The target is a bacterial acyl carrier protein: MTELRETVRQFILANFLQGEDPSNLTDDTELKESGILDSLSTLKLVSFLEETFKVEFEANDLDAGNLASLASIEKLVRSKQK

The starting binder is a nanobody, numbered sequentially along its chain: QVQLQESGGGLVQAGGSLRLSCAASGRLPSNTIMGWFRQAPGKEREFVAAVGSSERVSYNADSVKGRFTISRDNAKNTVSLQMNSLKPEDTAVYYCAAIPAFRYDKGEYDYWGQGTQVTVSS

The predicted pose of the binder on its target:
């Protein structure tokens, strides 16, 4: 797991999955289907990503596929860092 | 410290429109999300709409998608909710909220307004 992906994983665990077994969040976890990302938690995540990785997102960047998993989020963030 | 004041509530016929506004009287952290929640009698408070700190990204609950539009003016520390095509099911007390996206220290809290009544008659 890359440093970027692990950073995102730790944010999600600390802010959306407090008290859960950390092993329940894997690279394959479907973040929206599991209920981890709803509208509010998505906005929190986006704010974290923008501030932490110094990137800016537009509404179309945040389509469901781009936020489906830790891997998808990493791909999205890296696409904005170029 | 930070106080949120809602305005624009009232009584409206089904199919009508209202615009809610909320002003913050204090400094909000730069990572603050602003939004609207509502609570009908005997029900739990539910999410309605929120907009991110950057003003570019917003989300609406499925039950109001296409009918409500949230907007935010960071220069004025205000958030507004345009409510169109209102239904009796939209009847509730609407609360403005200012919610830090994440906490840098333990002193950061969610802030809530006092609420404004919206009543949609059939």
């Amino acid at each position: 797991m890359t440093e970027l992906r692990e950073t995102v994983r730790q944010f999600i665990l600390a802010n959306f999955l407090q008290g859960e077994d950390p092993s329940n969040l894997t690279d394959d976890t479907e973040l929206k289907e599991s209920g981890i990302l709803d509208s509010l938690s998505t906005l929190k995540l986006v704010s974290f990503l923008e501030e932490t990785f110094k990137v800016e997102f537009e509404a179309n960047d945040l389509d469901a596929g781009n936020l489906a998993s830790l891997a998808s989020i990493e791909k999205l963030v890296r696409s904005k860092q170029k | 410290q930070v106080q949120l004041q809602e305005s624009g509530g009232g009584l409206v016929q089904a199919g009508g429109s209202l615009r809610l506004s909320c002003a913050a009287s204090g400094r909000l952290p730069s990572n603050t999300i602003m939004g609207w929640f509502r609570q009908a009698p005997g029900k739990e408070r539910e999410f309605v709409a929120a907009v991110g700190s950057s003003e570019r990204v917003s989300y609406n609950a499925d039950s109001v998608k296409g009918r409500f539009t949230i907007s935010r003016d960071n220069a004025k520390n205000t958030v507004s909710l345009q409510m169109n095509s209102l239904k009796p099911e939209d009847t509730a007390v609407y609360y403005c909220a200012a919610i830090p996206a994440f906490r840098y220290d333990k002193g950061e809290y969610d802030y809530w307004g006092q609420g404004t009544q919206v009543t949609v008659s059939s």

The site is mostly helical. It offers a nonpolar surface that includes Leu40, Leu43 and Leu62, an aromatic pair in Phe11 and Phe48, and the acidic Glu50 and Glu51, beside a loop formed by Glu56, Phe57 and Glu58. The binder meets it with all three complementarity-determining regions (CDRs) and part of its framework. Every structure and binding outcome described here is computed, not measured.

The first step changes the binder's Val51 to Tyr in CDR2 and Phe102 to Tyr in CDR3. The prediction is no gain and no loss, so the starting design stays. Position 51 only grazes the target's Leu43 with either side chain. Tyr102 keeps an aromatic ring against the target's Phe11, Ser47, Phe48 and Glu51, which suggests room for the added hydroxyl.

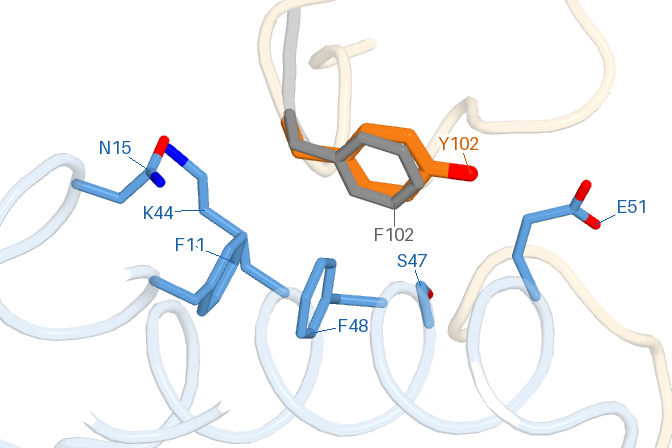
Phe102 to Tyr near the target's Phe11, Ser47, Phe48 and Glu51, with the old side chain gray, the new one orange and target residues blue. Only one of the repeated predictions is pictured each time, with dashes for its possible hydrogen bonds; only those that persist from model to model count as bonds in the text.

The next step changes Ile33 to Met in CDR1 and Pro100 to Asp in CDR3. The pair is predicted to be very harmful to binding and is dropped. Ile33 had rested on the target's Leu40, Leu43 and Lys44, while Pro100 brushed Lys44. The variant has no reliable bound structure, so the loss could come from the more flexible methionine, from replacing a loop-stiffening proline with a charge, or from both.

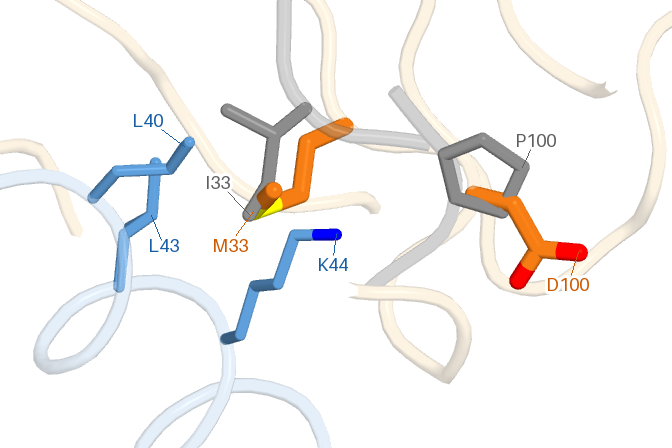
Ile33 to Met and Pro100 to Asp, with the target's Leu40, Leu43 and Lys44.

Gly52 to Ala, in CDR2, does not alter predicted binding and is not kept. Glycine lies at the edge of the target's Leu43, and alanine adds a faint touch on Ser47. The methyl group seems to fit without burying enough surface to matter.

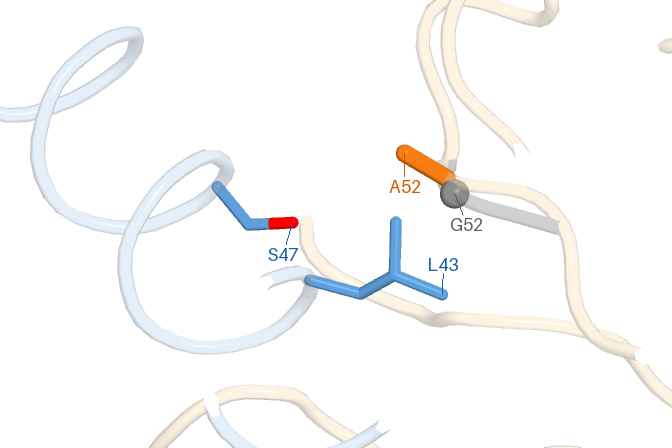
Gly52 to Ala beside the target's Leu43 and Ser47.

The following step changes Arg56 to Val in CDR2. Of the two, the starting design is the better predicted binder, and it stays. Arginine forms a salt bridge with the target's Glu50, lies against Glu56 and hydrogen-bonds to the backbone of Phe57. Valine makes no lasting contact, and the binder's Phe102 also slips off the target's Ser47. This acidic corner appears to suit a long, positively charged hydrogen-bond donor.

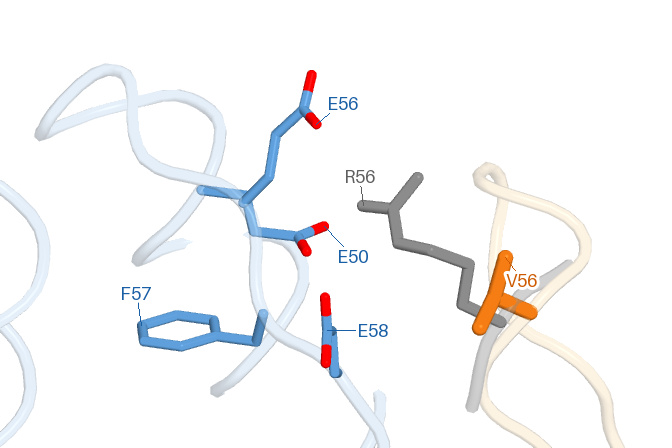
Arg56 to Val, with the target's Glu50, Glu56, Phe57 and Glu58.

Three CDR2 edits come next: Val51 to Tyr, Gly52 to Ala and Val57 to Leu. Together they confer improved predicted binding, and the variant becomes the best design so far. Tyr51 and Ala52 remain marginal to the interface. Where Val57 met the target's Leu43 and Leu62, the longer Leu57 reaches Phe57, Glu58 and Ala59 while holding Leu62.

Elsewhere, framework residues Phe37 and Phe47 settle on the target's Leu40 and Leu43, respectively, and the backbone of the binder's Ser53 bonds to the target's Ser47. The binder's Tyr59 and Ala101 give up contacts with Thr42 and Lys44. Leucine's reach is a plausible contributor, but it is not tested alone.

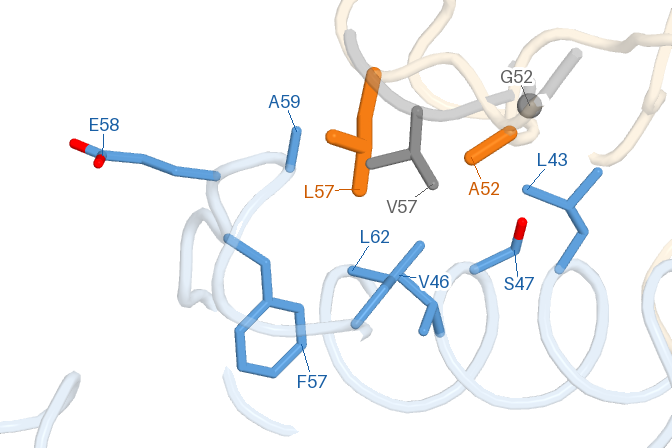
Val57 to Leu and Gly52 to Ala, with the target's Leu43, Ser47, Phe57, Glu58, Ala59 and Leu62.

Following Ser53 to His and Tyr59 to Phe in CDR2, together with Phe102 to Tyr, the binder is expected to bind far less tightly, and the edits are discarded. Ser53 had hydrogen-bonded to the target's Ser47, including through its backbone, whereas histidine only skims it. Phe59 trades the target's Ser39 for Thr42, Tyr102 keeps Phe11 and Phe48 but leaves Ser47 and Glu51, and the binder's Ile99 loses Leu40. A bulky ring at position 53 may disturb the close approach to the helix, though the edits cannot be separated.

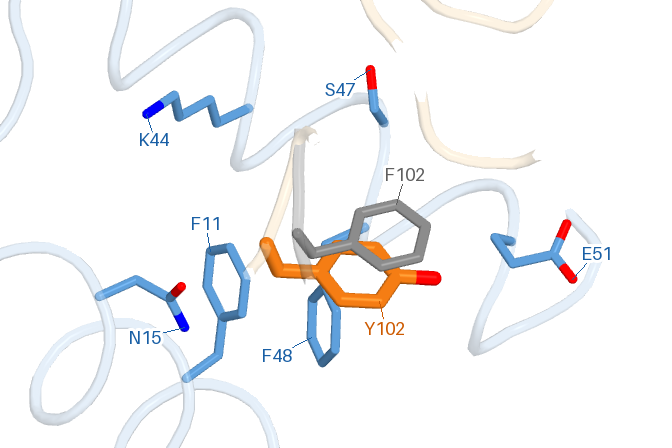
Phe102 to Tyr, with the target's Phe11, Ser47, Phe48 and Glu51.

The variant with Ser54 to Asn in CDR2, plus Phe102 to Tyr and Lys106 to Ile in CDR3, shows no predicted gain or loss and is set aside. Asparagine, a neutral donor like serine, preserves the hydrogen bond to the target's Glu50. Tyr102 leaves Glu51 but retains Phe11, Ser47 and Phe48, and neither residue at position 106 engages the target steadily.

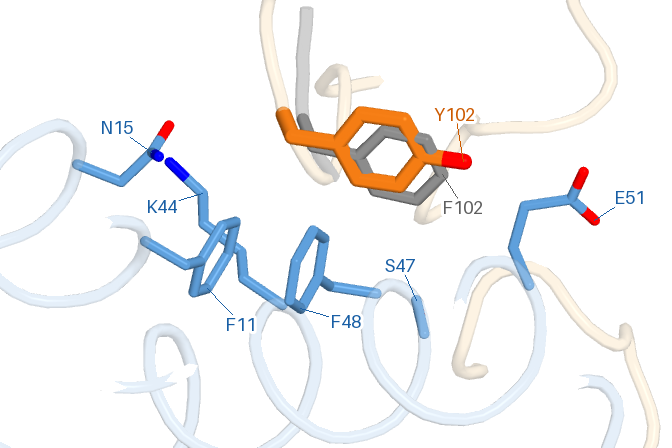
Phe102 to Tyr at the target surface around Phe11, Ser47 and Phe48.

Ile99 to Trp, in CDR3, is predicted to be very harmful and is rejected. Isoleucine sits against the target's Leu40, a natural pairing of aliphatic side chains. With tryptophan, no dependable complex emerges, probably because the indole ring is too large for the space.

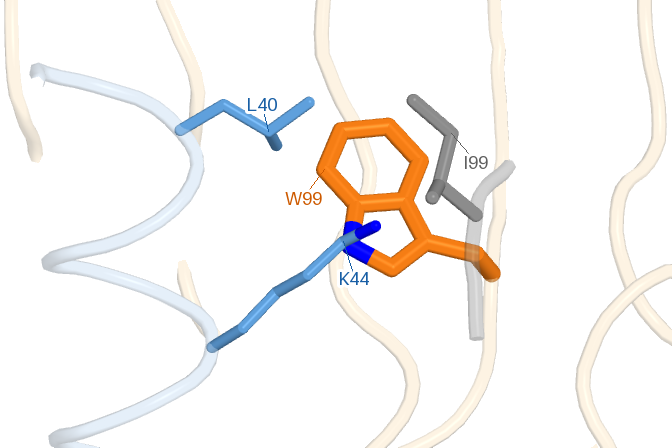
Ile99 to Trp, with the target's Leu40 and Lys44.

Arg56 to Pro sharply reduces predicted binding and is also left out. In the best design so far, this arginine pairs with both Glu50 and Glu56 of the target and bonds to the Phe57 backbone. Proline can do none of this, and the binder's placement becomes uncertain. Its backbone constraint may also distort CDR2, which could explain a greater loss than with valine.

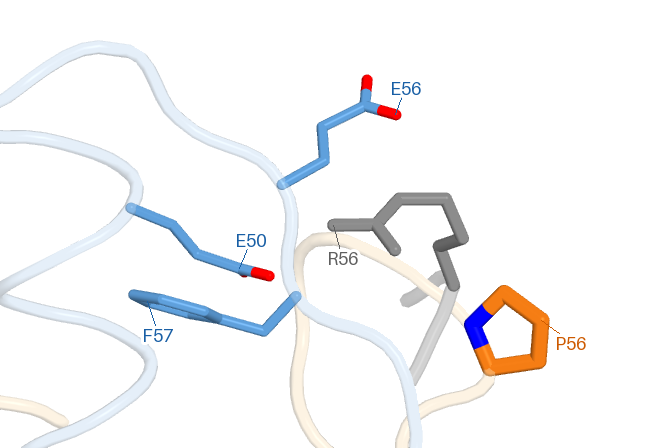
Arg56 to Pro, with the target's Glu50, Glu56 and Phe57.

The next step changes Ser54 to Asp. The best design so far is the better predicted binder of the two and is retained. The hydrogen bond to the target's Glu50 disappears, as does the neighboring backbone bond from the binder's Ser53 to Ser47. Since the similarly sized asparagine kept the Glu50 bond, charge is the likely cause: aspartate cannot readily donate a hydrogen bond, and it repels glutamate.

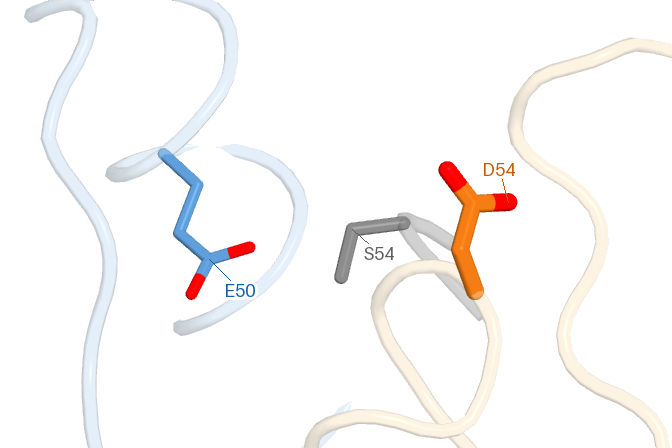
Ser54 to Asp beside the target's Glu50.

Ile33 to Leu, Pro100 to Trp and Phe102 to Asp together confer greatly diminished predicted binding, and none is kept. The variant cannot be placed on the target with confidence. The edits reshape the side chain lying on the target's Leu43 and Lys44, add bulk near Lys44, and put a negative charge where a ring covered Phe11 and Phe48, close to Glu51. Any of these could be costly.

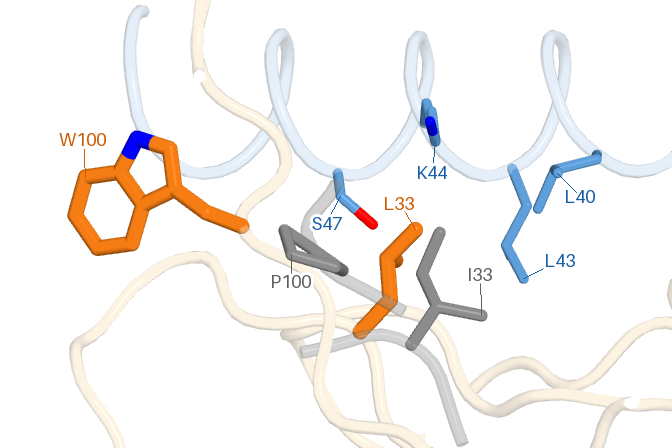
Ile33 to Leu and Pro100 to Trp, with the target's Leu40, Leu43, Lys44 and Ser47.

Following Ile33 to Trp, Ala52 to Pro and Arg56 to Lys, binding is expected to be much weaker, and the variant is dropped. No convincing bound arrangement is found. Tryptophan may crowd the target's Leu43 and Lys44, and proline may strain CDR2 near Ser47. Lysine keeps the charge facing Glu50 and Glu56 but lacks arginine's broad hydrogen-bonding group. Whether it would serve on its own remains open.

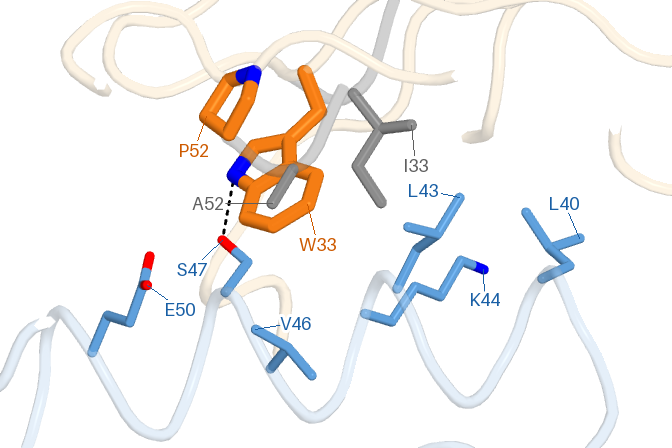
Ile33 to Trp and Ala52 to Pro, with the target's Leu40, Leu43, Lys44, Ser47 and Glu50.

The variant with Ala52 to Met, Arg56 to Asn and Leu57 to Phe is predicted to bind far worse and is discarded. It too lacks a trustworthy complex. Asparagine removes the charge that paired with the target's glutamates, while the other edits enlarge side chains facing Leu43 and Ser47 and the stretch from Phe57 to Leu62. The result agrees with the earlier losses at position 56, but crowding may contribute.

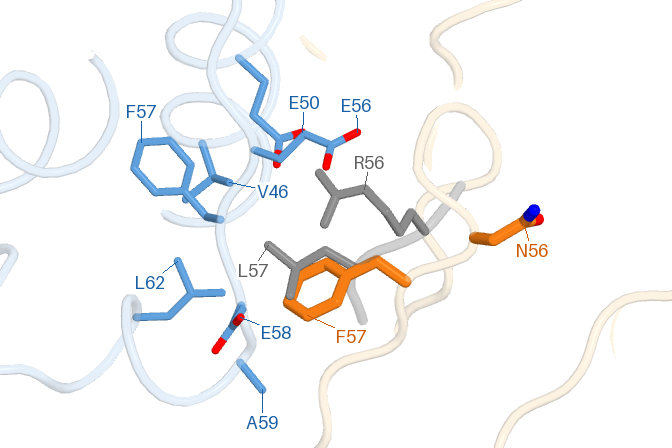
Leu57 to Phe and Arg56 to Asn, with the target's Glu50, Glu56, Phe57, Glu58, Ala59 and Leu62.

Ser53 to Ala with Phe102 to Tyr is predicted to be beneficial, and both edits are carried forward. Alanine gives up the serine hydroxyl but keeps the backbone hydrogen bond to the target's Ser47, so a small side chain seems sufficient here. Tyr102 lies on Phe11, Ser47 and Phe48, without phenylalanine's contact to Glu51. These contacts do not explain the gain, and neither edit is tested alone.

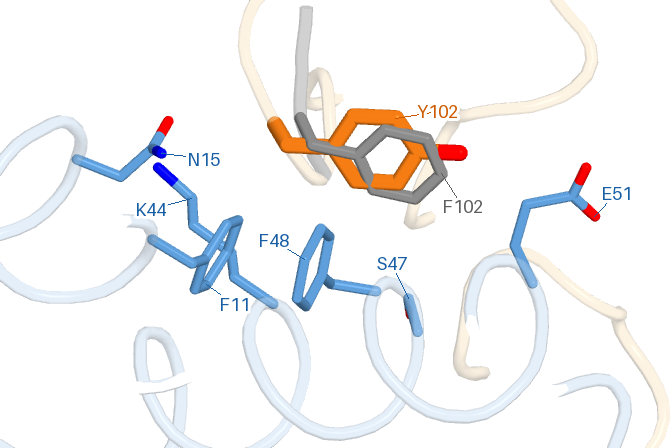
Phe102 to Tyr, shown with the target's Phe11, Lys44, Ser47 and Phe48.

Tyr59 to Ile boosts predicted binding and joins the best design so far. Isoleucine retains tyrosine's contacts with the target's Ser39, Leu43 and Leu62 and adds Thr42. The binder's Ile33 also comes to rest on Leu40, although its Leu57 leaves Ala59 of the target. A compact, branched side chain appears to fit this helical surface more closely than tyrosine's flat ring.

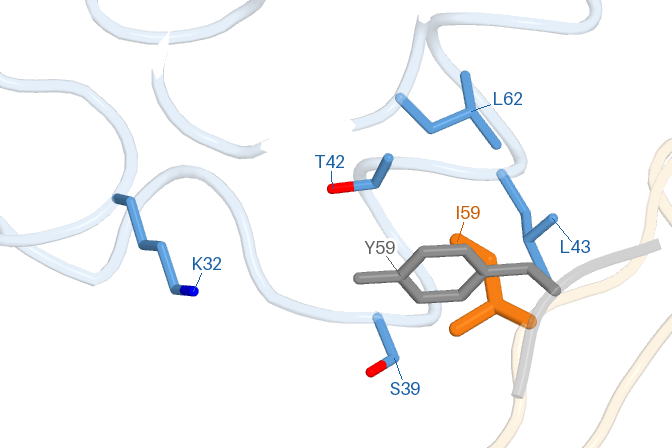
Tyr59 to Ile among the target's Ser39, Thr42, Leu43 and Leu62.

The next step changes Arg103 to Pro and Tyr104 to Thr in CDR3. The variant is the better predicted binder of the two, and both edits are kept. Arg103 had no persistent contact, and proline only brushes the target's Asn15. Threonine loses tyrosine's light touch on Glu51. Such small changes do not account for the improvement, though proline may steady the loop that presents Tyr102.

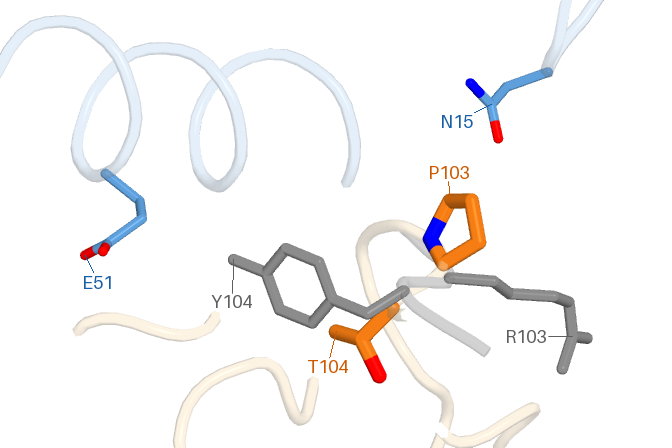
Arg103 to Pro and Tyr104 to Thr, with the target's Asn15 and Glu51.

Ile59 to Leu confers no change in predicted binding, so isoleucine stays. Leucine covers the target's Ser39, Thr42 and Leu43 but no longer meets Leu62. The position seems to accept either branching pattern in an aliphatic side chain of this size.

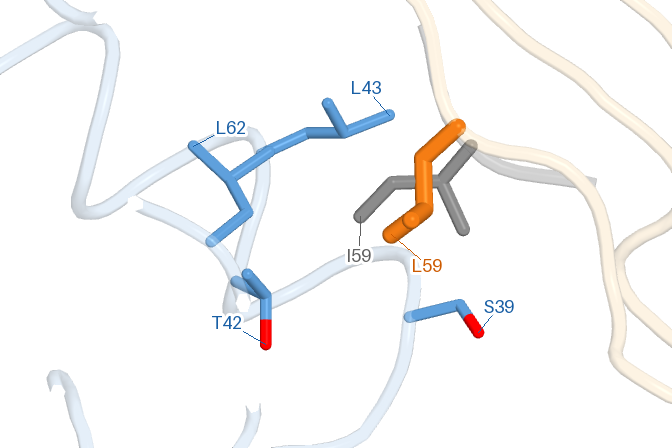
Ile59 to Leu, with the target's Ser39, Thr42, Leu43 and Leu62.

Following Ala50 to Leu in CDR2 and Pro100 to Tyr, the binder is expected to bind far less tightly, and neither edit is kept. Leu50 presses on the target's Leu43, which alanine only grazed, while Tyr100 stays at the fringe of Lys44. The binder's Arg56 gains a salt bridge to Glu56, and its Pro103 moves onto Asn15. However, its Phe37, Phe47 and Ile59 lose the target's Leu40, Leu43 and Thr42, respectively. Added bulk may wedge the surfaces apart, or the loss of proline may reshape CDR3.

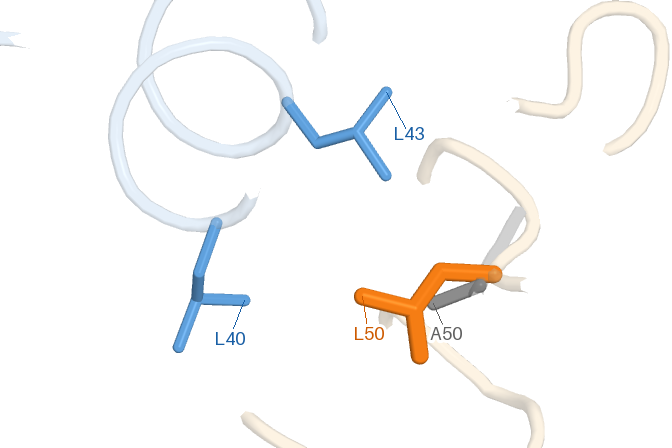
Ala50 to Leu, with the target's Leu40 and Leu43.

The best design overall carries Val51 to Tyr, Gly52 to Ala, Ser53 to Ala, Val57 to Leu, Tyr59 to Ile, Phe102 to Tyr, Arg103 to Pro and Tyr104 to Thr. It is predicted to bind far better than the starting design, with a confidently modelled interface.

Its sequence is: QVQLQESGGGLVQAGGSLRLSCAASGRLPSNTIMGWFRQAPGKEREFVAAYAASERLSINADSVKGRFTISRDNAKNTVSLQMNSLKPEDTAVYYCAAIPAYPTDKGEYDYWGQGTQVTVSS

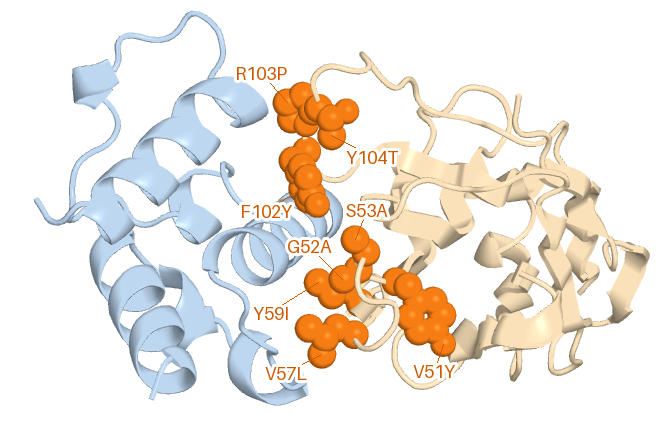
The final complex, with the target pale blue, the binder pale orange and the side chains that differ from the start as orange spheres.

Against this target, the predictions favor close nonpolar packing around Leu40 and Leu43, supplied by the binder's Ile33, Phe37, Phe47 and Ile99. They favor isoleucine or leucine at binder position 59, over the target's Ser39, Thr42 and Leu43. The best design extends this surface with Leu57 against the target's loop and an aromatic ring at position 102 over Phe11 and Phe48, where both phenylalanine and tyrosine fit.

At the polar edge, the predictions favor arginine at binder position 56 for the target's Glu50, Glu56 and Phe57 backbone, and a neutral donor such as serine or asparagine at position 54 for Glu50. A small residue at position 53 is compatible with the backbone bond to the target's Ser47.

They disfavor removing Arg56, placing an acid at position 54 and putting tryptophan at position 99. Every variant that replaces Ile33 or Pro100, or puts a large side chain at position 50, 52 or 53, is also predicted to bind much worse, although those edits always come with others and their individual costs are unknown.